# Mutating a minibinder against a Rhizobium GIY-YIG domain-containing protein

The target is a GIY-YIG domain-containing protein from Rhizobium, possibly a single domain of it.

Target sequence: MNEKFAEIIARLPERFEELMRMTPVINGIARPDMRGSGVYLFSEQKLDKEEPLYVGRTDRLEKRYLEHTGKSSDQSKASFAFKLARIETGKLRASYRRGGETRAALMTDPDFMAAFRRCLERVSTMNFRYVSEPDPTTQCLLEVYCSVALQSQHNTWKNH

Starting binder, 64 residues: SEEEREARRERLRKFAEEFIKQIRKRFEKRVKKYPESEQEARREEFEEWIKILREYFEERVKKI

The two are predicted to dock like this:
């Protein structure tokens, strides 16, 4: 058990490099090799710099990509777009007790719906990278590794 | 140069600290979903994993 865990840890840097070297996918068009479980990254090209924005893992890479980028996706499927819309509109804290500010209530607000649709389009134009990984333990460790590595590259002096 | 190597050592130490912190944060959220009777055994196993992680990073720092 400890030997397998140590092997997983030792390979994380190589798996991160694999993620970063792949040619990104854009515009919601899945590729044939988006199969099975894995770790993924959304990043956005800004002027001369690419900004990482969201790292996740999934049991179904193709399905998850189409969920995040689908024009008909709801707030549960397009969870990254929903998060961006909350930031854009200032609805950063979900109110569980006030009504009107639940996820469902936000989706009835015309201004929030407009923001959500803009964020769906925004996410579909981002760079999407992924690595296939069937082992759940490796997925979790790699997701965290990638998050920390990318945060360090973009927030080196303030990440603690 | 020795200055560059020490800077690399410090970056790796900070990476390791943040990585372990995030792994622990996720563990604490997950362990609360188990019956309380199982939580202590899972914490003991988790602390063994953290020990392995610390040893791994310490060895990486030494090789710089």
């Amino acid at each position: 058990m400890n030997e397998k865990f140590a092997e997983i840890i030792a390979r994380l840097p190589e798996r991160f490099e694999e993620l970063m070297r792949m040619t990104p996918v854009i515009n919601g068009i899945a590729r044939p090799d988006m199969r099975g479980s894995g770790v993924y990254l959304f990043s956005e090209q800004k002027l001369d710099k690419e900004e990482p924005l969201y790292v996740g893992r999934t049991d179904r890479l193709e399905k998850r990509y189409l969920e995040h980028t689908g024009k008909s996706s709801d707030q549960s499927k397009a969870s990254f777009a929903f998060k961006l819309a909350r930031i854009e509109t200032g609805k950063l804290r979900a109110s569980y007790r006030r009504g009107g500010e639940t996820r469902a209530a936000l989706m009835t607000d015309p201004d929030f719906m407009a923001a959500f649709r803009r964020c769906l389009e925004r996410v579909s134009t981002m760079n999407f990278r992924y690595v296939s990984e069937p082992d759940p333990t490796t997925q979790c460790l790699l997701e965290v590794y990638c998050s920390v590595a990318l945060q360090s590259q973009h927030n080196t002096w303030k990440n603690h | 140069s020795e200055e560059e190597r020490e800077a690399r050592r410090e970056r790796l130490r900070k990476f390791a600290e943040e990585f372990i912190k995030q792994i622990r944060k996720r563990f604490e959220k997950r362990v609360k979903k188990y019956p309380e009777s199982e939580q202590e055994a899972r914490r003991e196993e988790f602390e063994e994993w953290i020990k392995i992680l610390r040893e791994y990073f310490e060895e990486r720092v030494k090789k710089i």

All structures and binding effects described here are computed predictions, and only experiments could confirm them.

## The first helix and its neighbor

Trial 1 makes the mutation Gln22Trp in the binder's first helix, where the glutamine lies against target Val148. The calculation disfavors it. No reliable binding pose emerges, perhaps because the large, rigid indole cannot fit where a slender glutamine does. The starting design remains the parent sequence, the best so far and the base for the next trial.

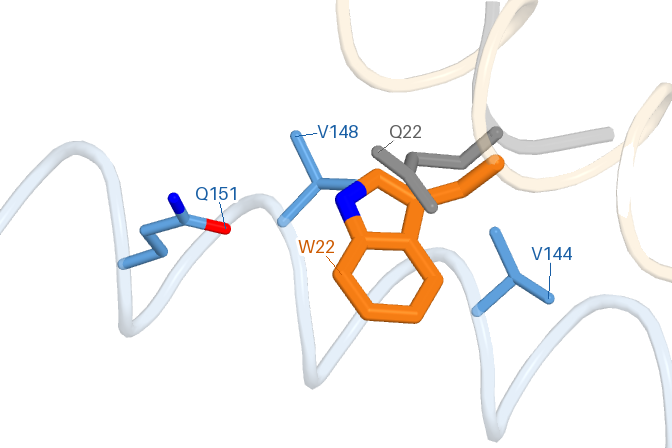
Gln22Trp near target Val144, Val148 and Gln151, with the old side chain gray, the new one orange and the target's residues blue. Throughout, dashed lines are the polar contacts of just the one model drawn; only those that persist from model to model count as bonds in the text.

In trial 2, Ile23Ala shortens a first-helix side chain that rests on target Leu141 and Val144. The variant comes out behind in the prediction and cannot be placed on the target with confidence. Alanine's methyl group probably leaves this nonpolar patch poorly covered.

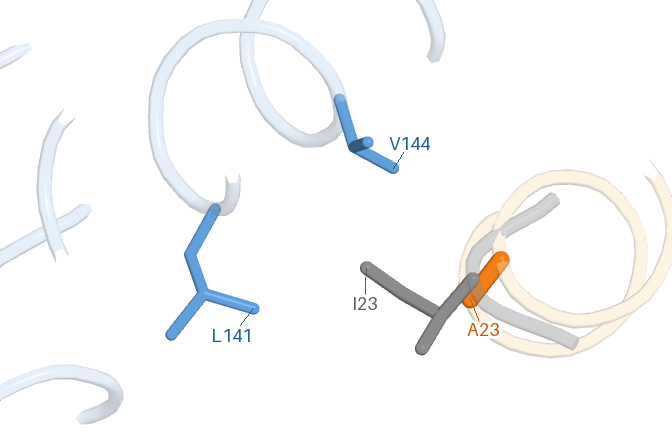
Ile23Ala with target Leu141 and Val144.

Trial 3 combines Phe15Lys and Trp49Arg. Binder Phe15, in the first helix, sits on target Tyr145, Val148 and Ala149, while Trp49, in the second, meets target Phe5. The modelled interface deteriorates, and the pose becomes uncertain. Burying charges against nonpolar groups is costly, which may explain this, although the two mutations cannot be judged separately.

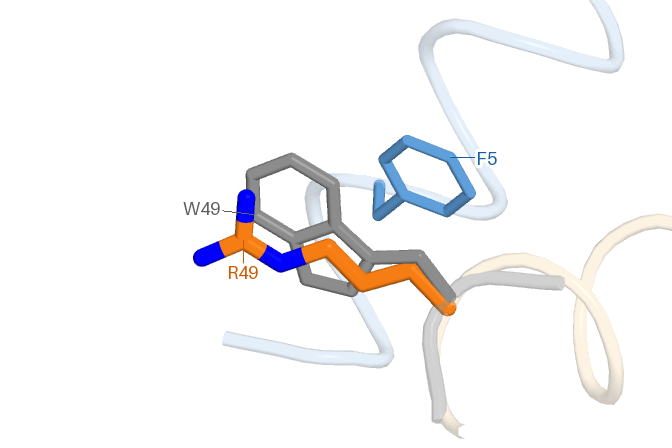
Trp49Arg beside target Phe5, with the variant laid onto the earlier design's pose.

## Charged positions and second-helix packing

Trial 4 introduces Arg60Glu, reversing the charge of a second-helix residue that has no steady contact with the target. The calculation strongly favors it, and the variant becomes the parent sequence. Glu60 makes no steady contact either, though binder Gln22 now packs against target Val144. These contacts do not explain so large a gain; a change in the binder's own charge balance is one possibility.

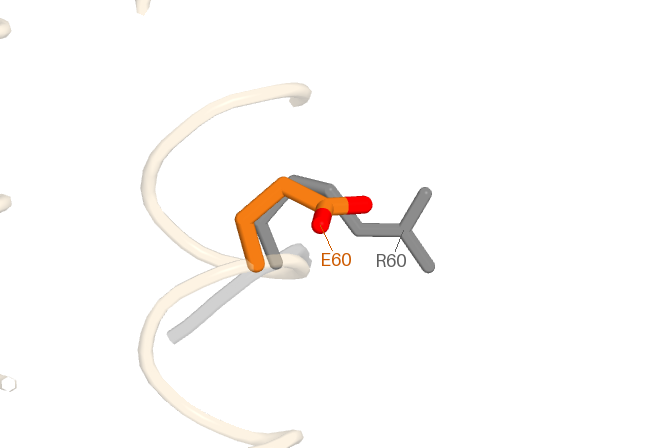
Arg60Glu, with no target residue close enough to be drawn.

Trial 5 pairs Arg26Lys with Glu45Gln. In the first helix, Arg26 forms a salt bridge with target Glu143 and touches Val144; in the second, Glu45 only grazes target Met1. The modelled interface improves, and both mutations are carried forward. Lys26 keeps the Val144 contact but loses the salt bridge, while Gln45 hydrogen-bonds to target Asn2. A neutral amide can both donate and accept hydrogen bonds, so it may suit that asparagine, but neither mutation can be credited alone.

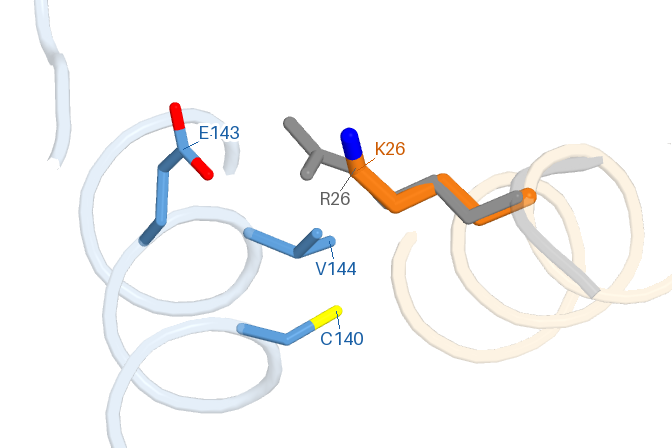
Arg26Lys with target Cys140, Glu143 and Val144.

Trial 6 tests Leu53Ile, where the second helix presses against target Phe5 and Ile9. This variant comes out ahead in the prediction and becomes the parent sequence. Ile53 keeps the same partners, and binder Phe19, already on target Val144 and Tyr145, now also reaches Ile9 and Leu12. The altered shape at position 53 may let the neighboring ring settle more closely against the target.

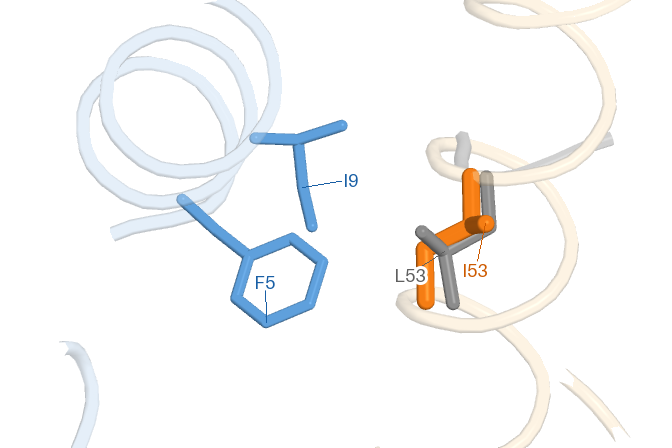
Leu53Ile with target Phe5 and Ile9.

In trial 7, Glu18Gln and Arg30Gln remove opposite charges from the first helix. Glu18 leans on target Val148, and Arg30 has no lasting contact. The prediction is essentially unchanged, so the parent sequence stays. Gln18 still touches Val148, Gln30 makes no steady contact, and binder Glu48 gains a hydrogen bond to target Asn2. The packing at position 18 probably relies on the side chain's carbon atoms, which glutamine preserves.

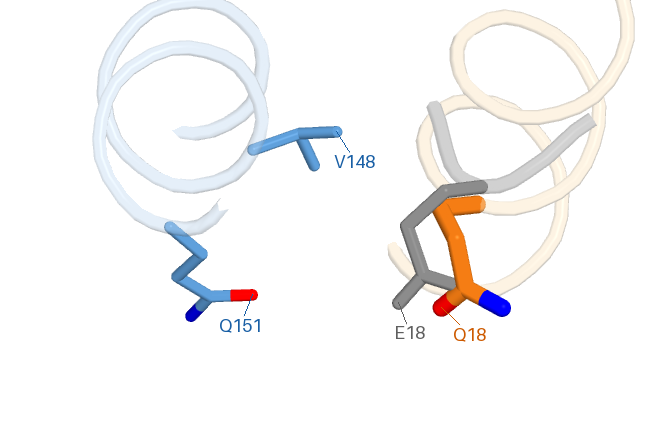
Glu18Gln with target Val148 and Gln151.

## The aromatic contacts and their surroundings

Trial 8 makes Phe15Met and Trp49Met together. In the parent sequence, Phe15 covers target Tyr145, Val148 and Ala149, and Trp49 touches target Met1 and Phe5. The pair is strongly disfavored by the calculation, with no dependable pose. Methionine is nonpolar but thin and flexible, so hydrophobicity alone seems insufficient at one or both sites.

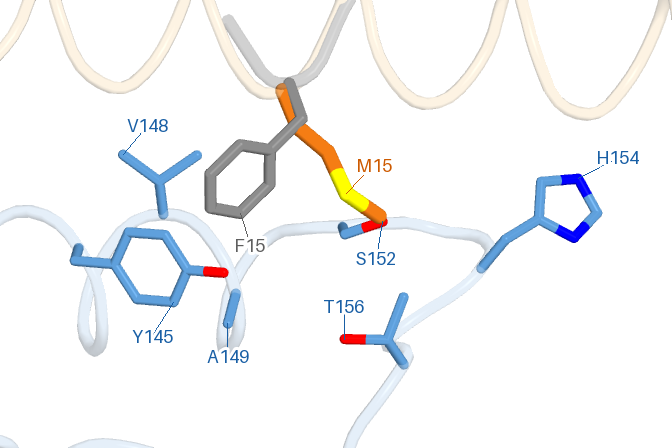
Phe15Met laid onto the earlier design's pose, with target Tyr145, Val148, Ala149, Ser152, His154 and Thr156.

Trial 9 applies Tyr56Met to the second-helix ring that lies over target Ile9 and Ala10. The modelled interface deteriorates sharply, and the binder's placement becomes unreliable. Alanine's small side chain leaves room for a broad ring to lie against a helix, and methionine probably cannot cover the same area.

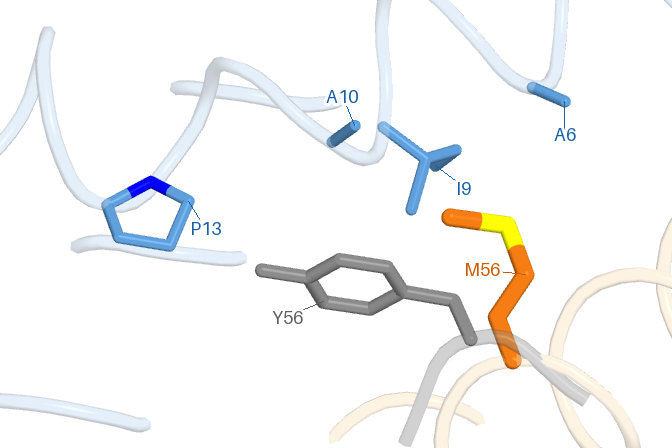
Tyr56Met with target Ala6, Ile9, Ala10 and Pro13.

Trial 10 changes position 49 alone with Trp49Ser, removing the indole from target Met1 and Phe5. The variant falls behind in the prediction. Ser49 still touches Phe5 but no longer reaches Met1, and binder Phe19 loses its contact with target Ile9. The tryptophan thus seems both to cover the start of the target chain and to support nearby packing.

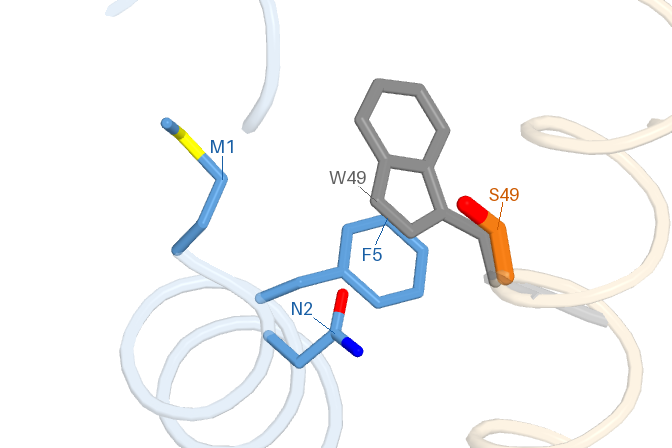
Trp49Ser with target Met1, Asn2 and Phe5.

In trial 11, Phe19Val replaces the first-helix ring that spans target Ile9, Leu12, Val144 and Tyr145. The calculation strongly disfavors the change. Val19 gives up all those partners and touches only target Val148. Phenylalanine joins two target helices far apart in sequence, and valine is probably too short to bridge them.

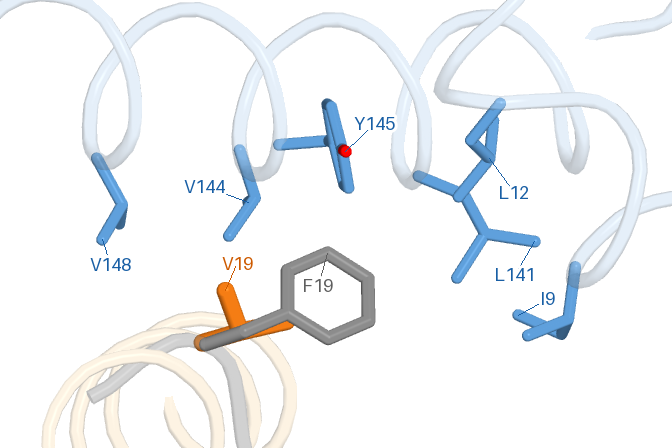
Phe19Val with target Ile9, Leu12, Leu141, Val144, Tyr145 and Val148.

Trial 12 tries Ile53Met at the second-helix position facing target Phe5 and Ile9. The variant comes out about level in the prediction, and Ile53 is kept. Met53 contacts the same residues, suggesting that this site accepts more than one nonpolar shape. Since unbranched methionine does about as well as isoleucine, branching near the backbone is unlikely to explain the earlier gain over leucine.

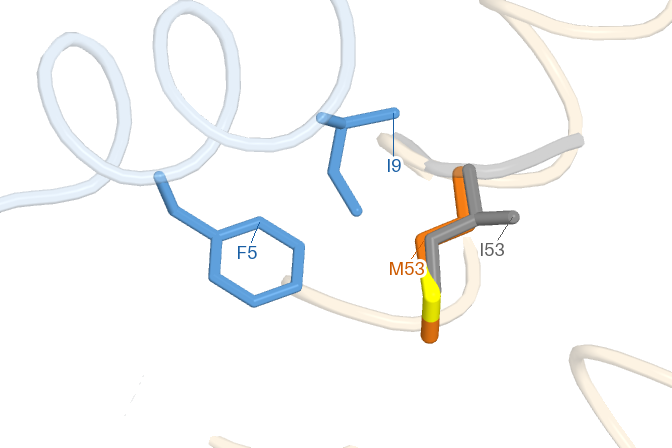
Ile53Met with target Phe5 and Ile9.

Trial 13 makes Phe15Ile, exchanging the ring on target Tyr145, Val148 and Ala149 for a branched aliphatic group. It comes out far behind in the prediction. Ile15 keeps Val148 and picks up target Ser152, but loses Tyr145 and Ala149; binder Phe19 adds a contact with target Leu141. With no other mutation present, the result points to a need for phenylalanine's reach or flat shape.

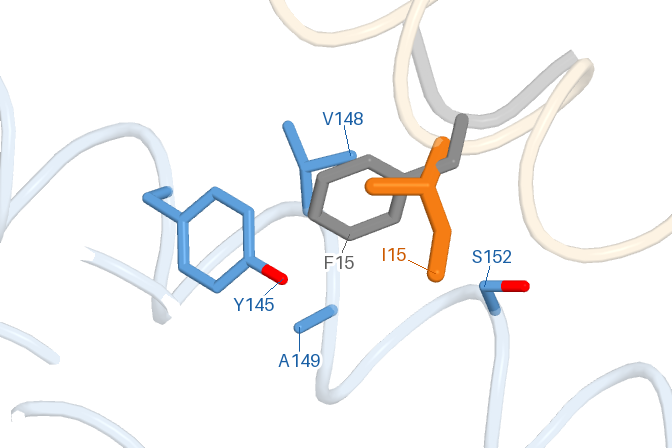
Phe15Ile with target Tyr145, Val148, Ala149 and Ser152.

Trial 14 joins Glu18Tyr, at the binder's contact with target Val148, to Trp49Arg, at its contact with target Met1 and Phe5. The modelled interface deteriorates greatly, leaving no trustworthy pose. Losing the indole is a plausible cause, given the result with serine, but the tyrosine is untested on its own and may contribute.

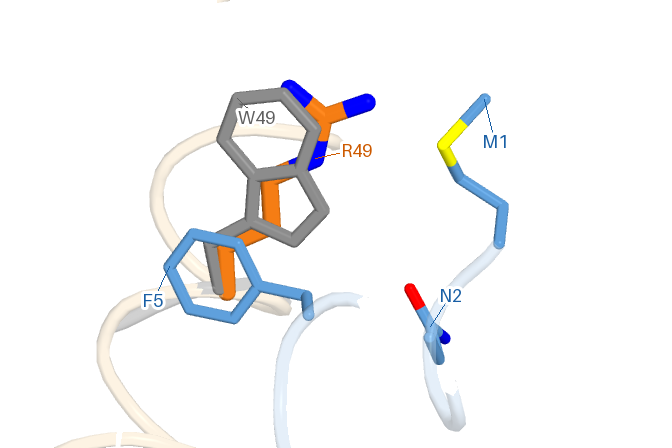
Trp49Arg laid onto the earlier design's pose, with target Met1, Asn2 and Phe5.

Trial 15 combines Phe15Ile with Arg30Glu. Phe15 rests on target Tyr145, Val148 and Ala149, whereas Arg30 has no steady partner on the target. This combination is heavily disfavored by the calculation. Ile15 touches Val148, Ala149 and Ser152 but again misses Tyr145, and Glu30 makes no steady contact. Elsewhere, binder Arg11 hydrogen-bonds to target Ser152, binder Phe19 meets target Leu141, and binder Phe57 meets target Tyr145. Neither these additions nor the charge reversal appears to compensate for the missing ring.

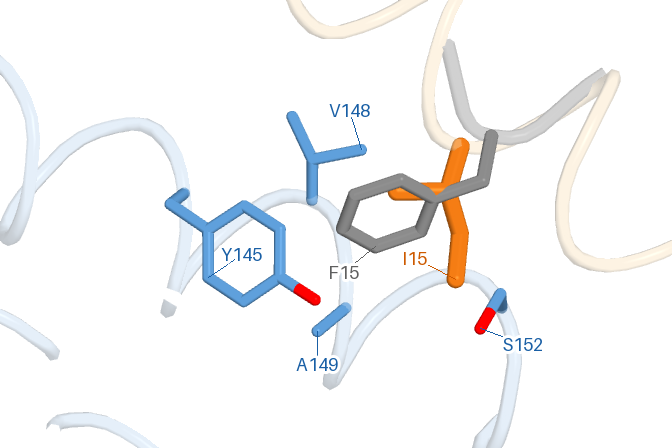
Phe15Ile with target Tyr145, Val148, Ala149 and Ser152.

Trial 16 moves a ring one turn along the first helix with Phe19Ala and Ile23Phe. Phe19 contacts target Ile9, Leu12, Val144 and Tyr145, and Ile23 contacts target Leu141 and Val144. The variant lands far behind in the prediction. Ala19 merely brushes Val144 and Val148, while Phe23 packs against target Phe5, Cys140 and Leu141. Binder Gln22 shifts from Val144 to Val148 and hydrogen-bonds to target Gln151. The relocated ring covers a different patch and probably leaves the space at position 19 unfilled, though Ile23Phe is not tested separately.

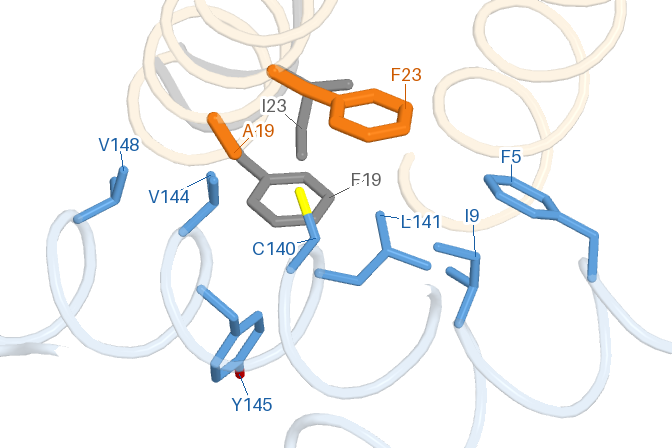
Phe19Ala and Ile23Phe with target Phe5, Ile9, Cys140, Leu141, Val144, Tyr145 and Val148.

## Positions 11 and 15 of the first helix

Trial 17 introduces Arg11Gly at a position with no steady target contact in the parent sequence. The modelled interface neither improves nor deteriorates appreciably, and Arg11 is retained. Gly11 also makes no steady contact. Glycine tends to destabilize helices, but any such cost is not apparent here, and the arginine seems to add little to predicted binding.

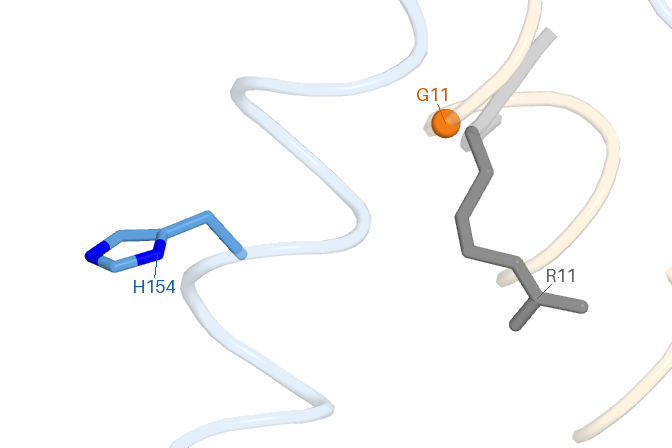
Arg11Gly with target His154.

In trial 18, Phe15Glu puts a carboxylate where the ring meets target Tyr145, Val148 and Ala149. The calculation strongly disfavors it and finds no convincing pose. Glutamate lacks the broad nonpolar face, and would probably have to shed water without gaining a positively charged partner.

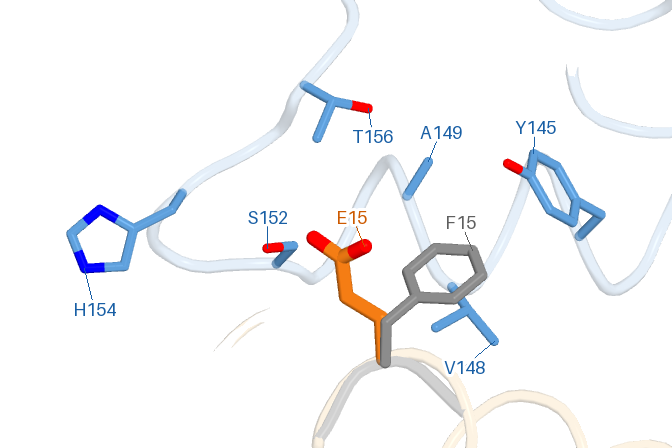
Phe15Glu laid onto the earlier design's pose, with target Tyr145, Val148, Ala149, Ser152, His154 and Thr156.

Trial 19 tests Phe15Asn, placing a small, neutral amide at the same contact with target Tyr145, Val148 and Ala149. The modelled interface deteriorates severely. Asn15 touches Val148 and hydrogen-bonds to target Ser152, but loses Tyr145 and Ala149. The polar bond seems a poor exchange for the ring's packing, in keeping with the other substitutions here.

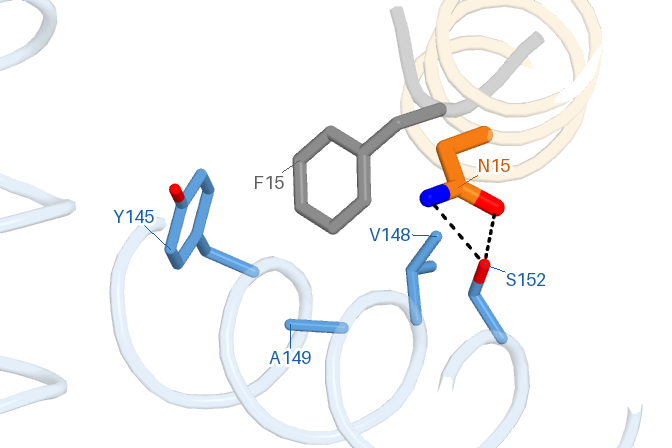
Phe15Asn with target Tyr145, Val148, Ala149 and Ser152.

## What the target wants from a binder

The best design is the parent sequence established in trial 6, carrying Arg26Lys, Glu45Gln, Leu53Ile and Arg60Glu. It comes out far ahead of the starting design in the prediction, and its interface is modelled with confidence.

Final binder: SEEEREARRERLRKFAEEFIKQIRKKFEKRVKKYPESEQEARREQFEEWIKIIREYFEEEVKKI

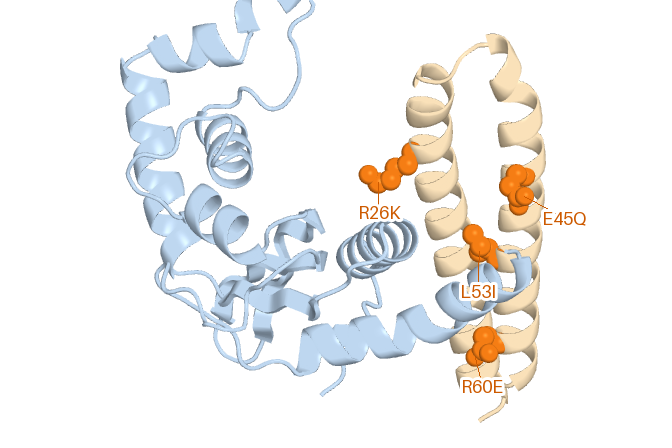
The whole final complex, with the target pale blue, the binder pale orange and the side chains that differ from the start as orange spheres.

The predictions favor broad nonpolar coverage of the target's helices around Phe5 to Leu12 and Leu141 to Ala149. On the binder's first helix, they favor phenylalanine at 15 against target Tyr145, Val148 and Ala149, and phenylalanine at 19 bridging target Ile9 and Leu12 to Val144 and Tyr145. At 23, isoleucine is preferred to alanine over target Leu141 and Val144.

On the second helix, they favor tryptophan at 49 over target Met1 and Phe5, tyrosine at 56 over target Ile9 and Ala10, and isoleucine or methionine at 53 against target Phe5 and Ile9. Binder Ile52 also packs against target Asn2, Phe5 and Ala6, but is never varied.

Around this core, the predictions favor Lys26 and Gln45 as a pair, even without the salt bridge to target Glu143. They strongly favor glutamate over arginine at binder position 60, for reasons the contacts do not reveal. They tolerate glycine at 11 and glutamines at 18 and 30 together.

The changes to avoid, according to the calculations, are tryptophan at 22, alanine at 23, and smaller, more flexible or charged replacements for the aromatic residues at 15, 19, 49 and 56. In no trial do new hydrogen bonds or contacts elsewhere make up for losing one of those rings.